User: How can a small helical binder cover a site where greasy and aromatic side chains lie among acids and other polar groups that are costly to strip of water? The target is a DUF2764 family protein from Empedobacter, and the design is a 72-residue minibinder.

Target sequence: MNITDANELIERNNKLLGNELKELMQLPYLFIKEELIEAINELTTSTFVDDKELMNKVRQVVFLVVEKNDLKITEKQFNSINDSVILSTFYNINDQLTQLLELEQEHLSAPPDTTLLQAGVMRLNQLGEMVTLMNLSKGDYFLAKRYGQLPYEEVFWLLSYNMISNDIEKKVNEIISKRNGVK

Starting binder: MDEFLERMIKLLKKLLKLLERMMEKAEEDDDDDDDDDEEEAEEEKRFLQKMWKLMRRLLKRIQKNQERNREN

Expert: It has to fit the nonpolar surface while leaving polar groups either a partner or access to water. The structures and binding effects described here all come from computation, not experiment. Each trial is compared with the parent, the best design so far.

User: Binder M22, in the first helix, rests against target L87. What does M22K do?

Expert: Predicted affinity decreases. The lysine still meets target L87 and forms a salt bridge with D83, but binder L18 loses its contact with target L87. The ion pair probably cannot repay poorer nonpolar packing.

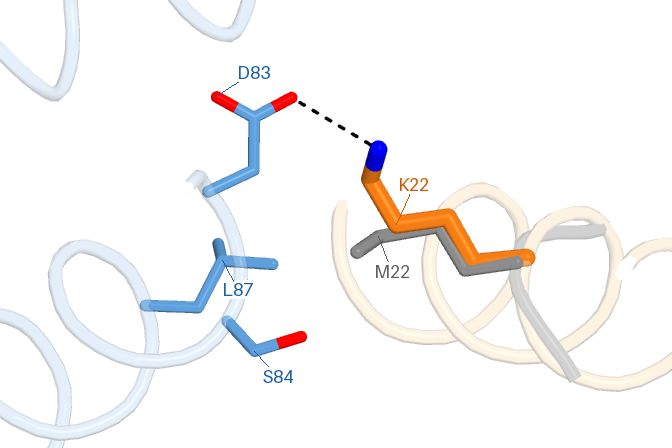
M22K near target D83, S84 and L87, with the old side chain gray, the new one orange and target residues blue. Throughout, dashed lines are the polar contacts of just the one model drawn; some don't hold up in repeat predictions, and the text doesn't count them.

User: And uncharged M22Q, at that same contact?

Expert: Again, predicted affinity decreases. Glutamine finds no lasting partner, and binder L18 again loses target L87. Both results suggest that this spot prefers a hydrophobic side chain.

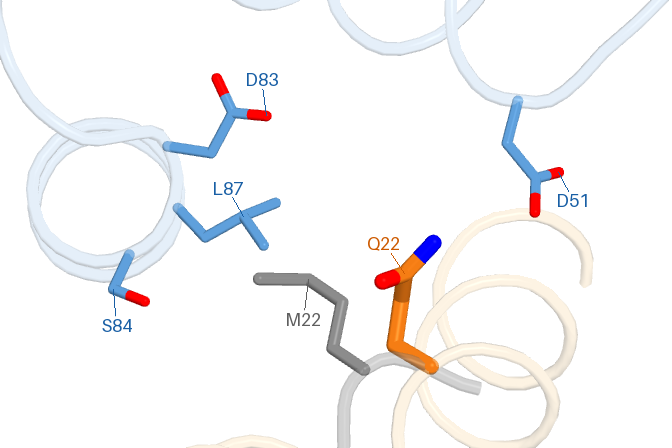
M22Q with target D51, D83, S84 and L87.

User: Binder L19 touches target L87, and binder F47, in the second helix, touches target S84. What about L19I/F47R?

Expert: The pair decreases predicted affinity. Both new residues only graze those partners. Looser packing is a likely cause, though neither substitution is tested alone.

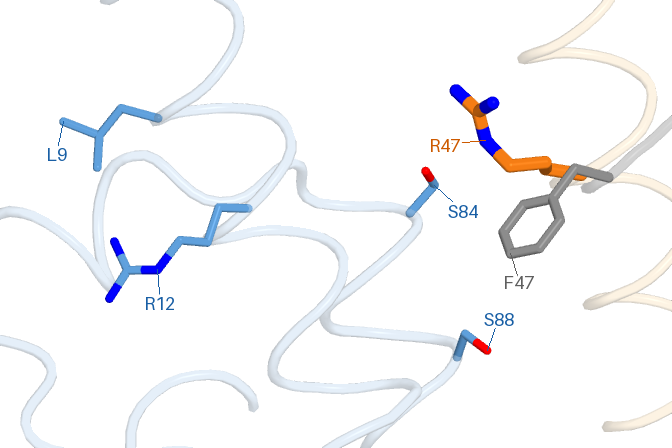
F47R with target L9, R12, S84 and S88.

User: Binder E44 hydrogen-bonds to target S84, while binder R61 forms salt bridges with target D95 and E102 and touches T98. How does E44S/R61Q fare?

Expert: Predicted affinity decreases sharply. The binder cannot be placed reliably, so its new contacts are unknown. Serine's shorter reach and glutamine's lack of charge may both contribute.

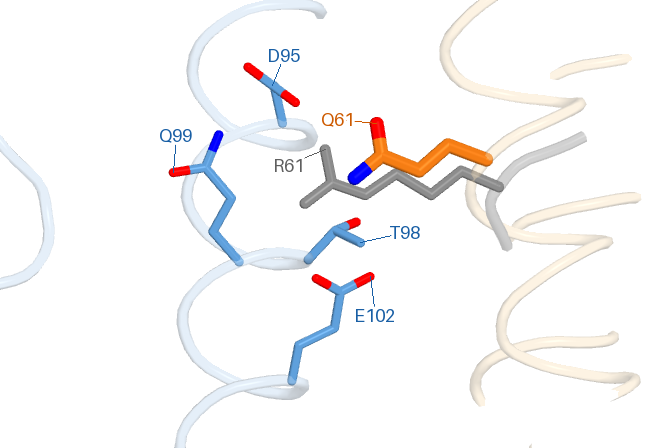
R61Q with target D95, T98, Q99 and E102.

User: Binder L11 nestles against target L43, T44 and F90. What follows from L11G?

Expert: There is a large decrease in predicted affinity. Glycine only brushes target L43 and T44. It probably leaves a cavity, and its flexibility may also weaken the helix.

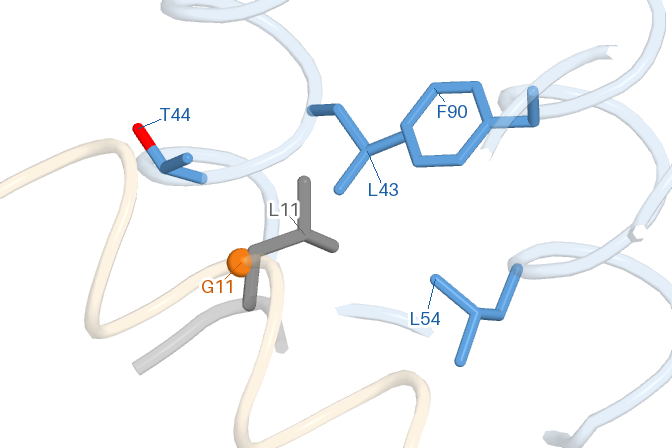
L11G with target L43, T44, L54 and F90.

User: What about E44V alone, at the hydrogen bond to target S84?

Expert: Predicted affinity decreases. Valine makes no persistent contact, and its side chain cannot hydrogen-bond, suggesting that the polar link is useful.

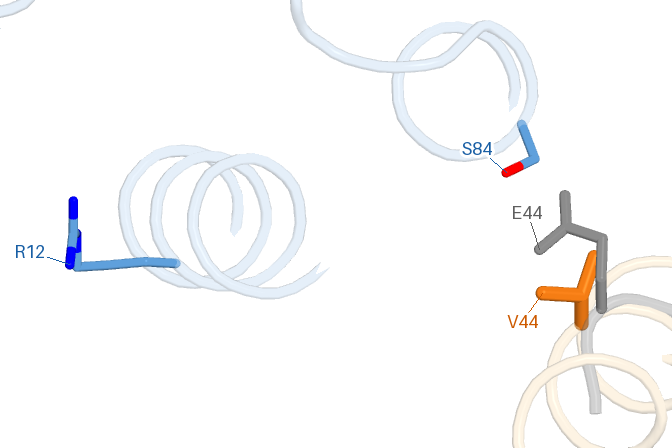
E44V with target R12 and S84.

User: Binder K14 lies against F48, in a target loop. What happens with K14I?

Expert: Predicted affinity increases, and K14I joins the parent. Isoleucine contacts target L54 instead. A compact nonpolar group plausibly suits this greasy patch better than a flexible, charged one.

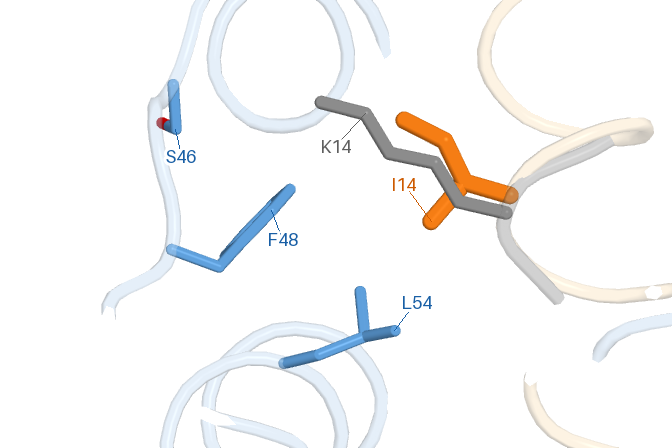
K14I with target S46, F48 and L54.

User: Next door, binder L15 meets target L54 and F90. What does L15E do?

Expert: It greatly decreases predicted affinity. No dependable bound structure emerges, but burying a carboxylate against leucine and phenylalanine would likely be costly.

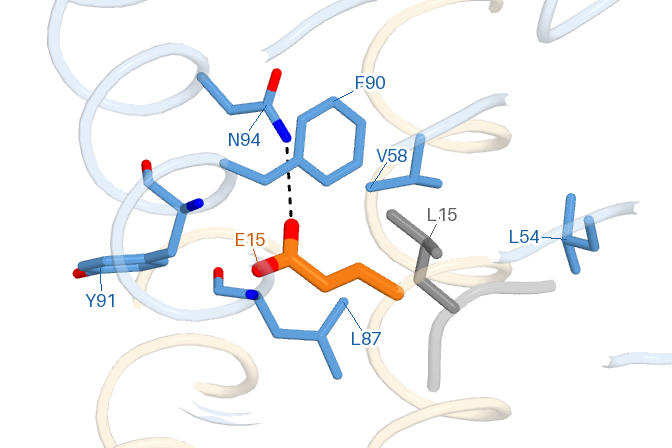
L15E with target L54, V58, L87 and F90.

User: Binder F47 touches target S84, and binder L58 sits among target Y91, N94, D95 and T98. How about F47Y/L58Y?

Expert: Predicted affinity decreases. The tyrosines keep those contacts and add hydrogen bonds, Y47 to target S88, and Y58 to target T98 and the N94 backbone. However, binder F4 loses target I37 and N41, and binder L18 loses target M55. The added bulk may disturb how the first helix sits.

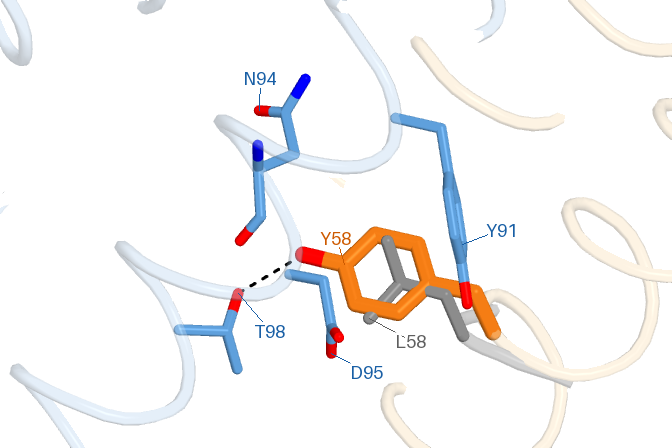
L58Y with target Y91, N94, D95 and T98.

User: Back at binder L15, against target L54 and F90, what does L15F give?

Expert: A steep decrease in predicted affinity. The binding geometry is uncertain, but the ring may be too large. Together with L15E, this suggests that both size and polarity matter here.

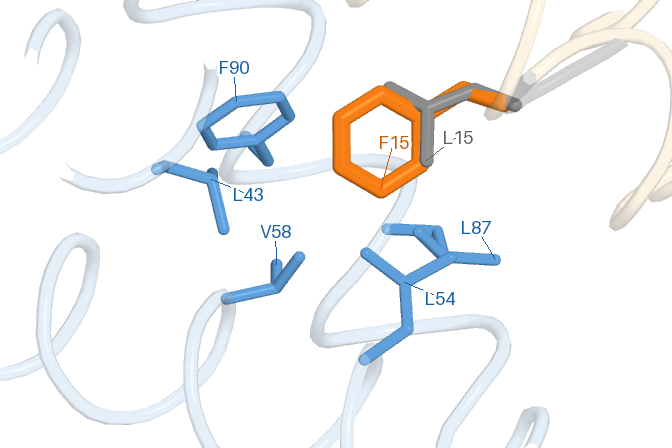
L15F with target L43, L54, V58, L87 and F90.

User: Binder R21 pairs with target D51, and binder R61 with target D95 and E102. What about R21E/R61V?

Expert: Predicted affinity decreases greatly, leaving no trustworthy model of the complex. Glutamate could repel target D51, and valine cannot form salt bridges, but this trial does not separate their effects.

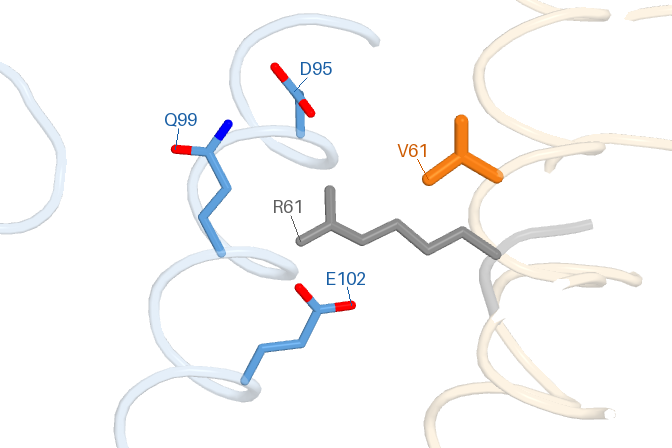
R61V with target D95, Q99 and E102.

User: Binder M8 contacts target N94. How does M8R fare?

Expert: This substitution increases predicted affinity and is carried forward with K14I. Arginine hydrogen-bonds to target T98, so a long side chain with a polar tip may better match this polar stretch.

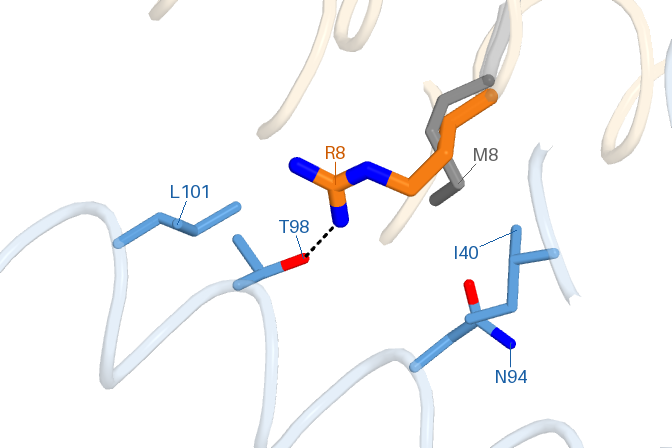
M8R with target I40, N94, T98 and L101.

User: Binder K10 has no regular partner on the target. What does K10L change?

Expert: Predicted affinity stays about level, and the parent keeps lysine. Leucine finds no partner either, presumably because the position lies outside the contact surface.

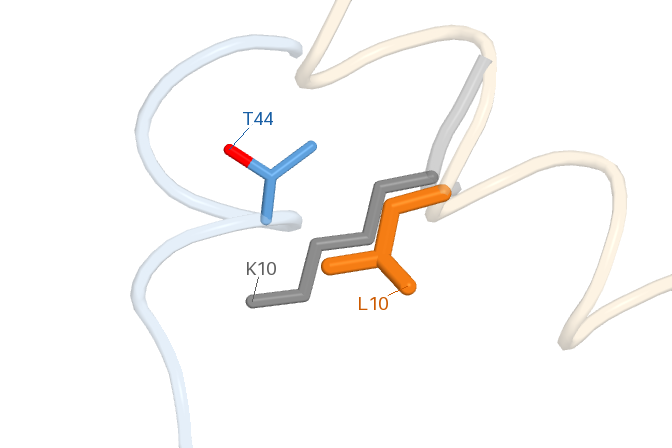
K10L with target T44.

User: Binder R7 leans on target T44. And R7A?

Expert: There is essentially no change in predicted affinity, so arginine stays. Alanine still reaches target T44, suggesting that the long charged side chain adds little.

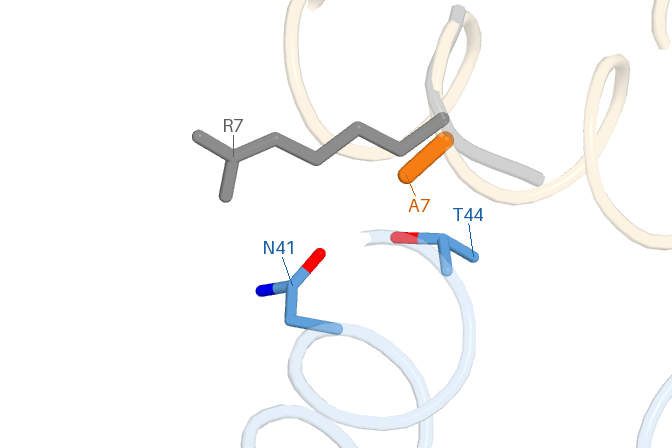
R7A with target N41 and T44.

User: Binder L11 contacts target L43, T44 and F90, while binder M51 contacts target L9, S88 and Y91. What comes of L11F/M51Y?

Expert: Predicted affinity increases, and both enter the parent. Phenylalanine keeps leucine's partners and adds target F48 and L54, while tyrosine keeps target S88 and Y91 but loses L9. Fuller occupation of the hydrophobic pocket is a plausible reason, consistent with L11G, though the credit belongs to the pair.

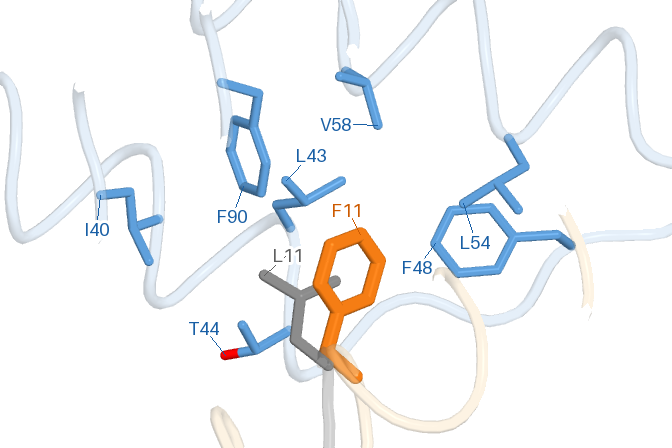
L11F with target L43, T44, F48, L54 and F90.

User: Binder L54 rests on target Y91, and binder I62 skims target T98. What about L54I/I62E?

Expert: Predicted affinity decreases steeply. With no reliable bound arrangement, contacts cannot explain why. Altered branching beside target Y91 or an extra charge near the target's acids could be responsible.

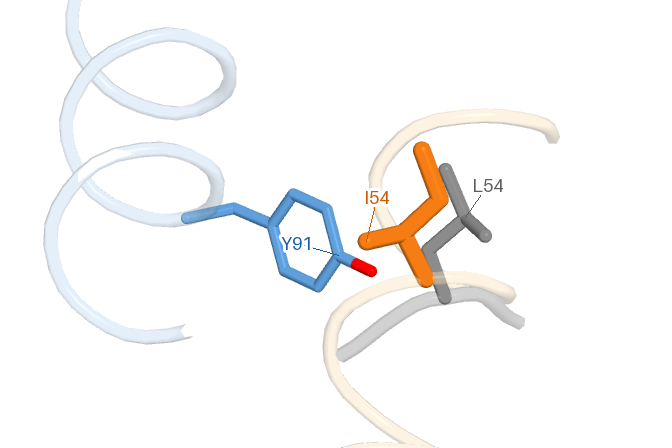
L54I with target Y91, the variant overlaid on the parent's pose.

User: Binder I14 now makes only light contact with target L54. What does I14V do?

Expert: Predicted affinity is about unchanged, and isoleucine is retained. Valine makes the same glancing contact, so either branched nonpolar residue seems adequate.

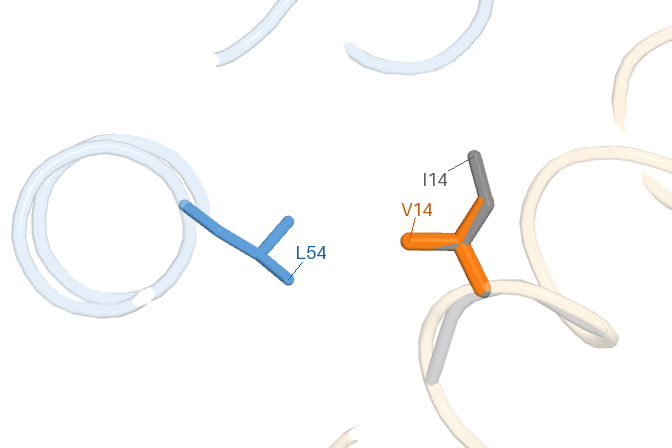
I14V with target L54.

User: Which design comes out best overall?

Expert: The one carrying M8R/L11F/K14I/M51Y, with a large increase in predicted affinity over the start and a confidently modelled interface.

Final binder: MDEFLERRIKFLKILLKLLERMMEKAEEDDDDDDDDDEEEAEEEKRFLQKYWKLMRRLLKRIQKNQERNREN

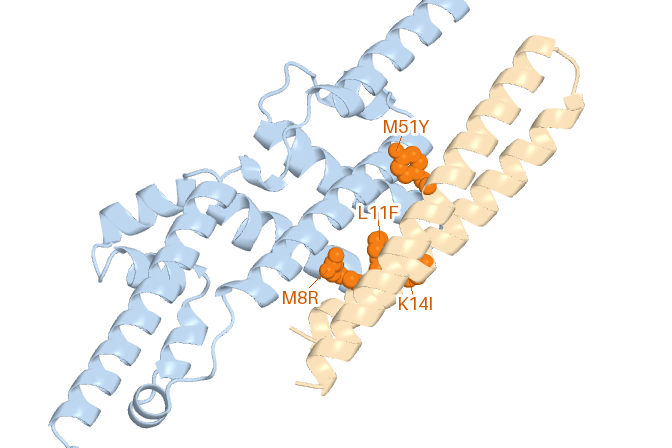
The final complex, with the target pale blue, the binder pale orange and side chains that differ from the start as orange spheres.

User: What does this target want from a binder?

Expert: The predictions favor a closely fitted hydrophobic core with polar partners around it. On the binder's first helix, F11, L15, L18, L19 and M22 cover the patch formed by target L43, F48, L54, L87 and F90. Phenylalanine at binder position 11 is favored together with tyrosine at 51, as are leucine at 15 and isoleucine or valine at 14. On the second helix, binder Y51, L54 and L58 gather around target Y91.

Around that core, the favored design places binder R21 and R61 opposite target acids, with hydrogen bonds from binder R8 to target T98 and from binder E44 to target S84. Binder positions 7 and 10 appear more tolerant.

The predictions disfavor glycine at binder position 11, glutamate or phenylalanine at 15, lysine or glutamine at 22, valine at 44, and the paired substitutions that remove the arginine salt bridges. They also caution against gaining a hydrogen bond or ion pair at the expense of existing packing.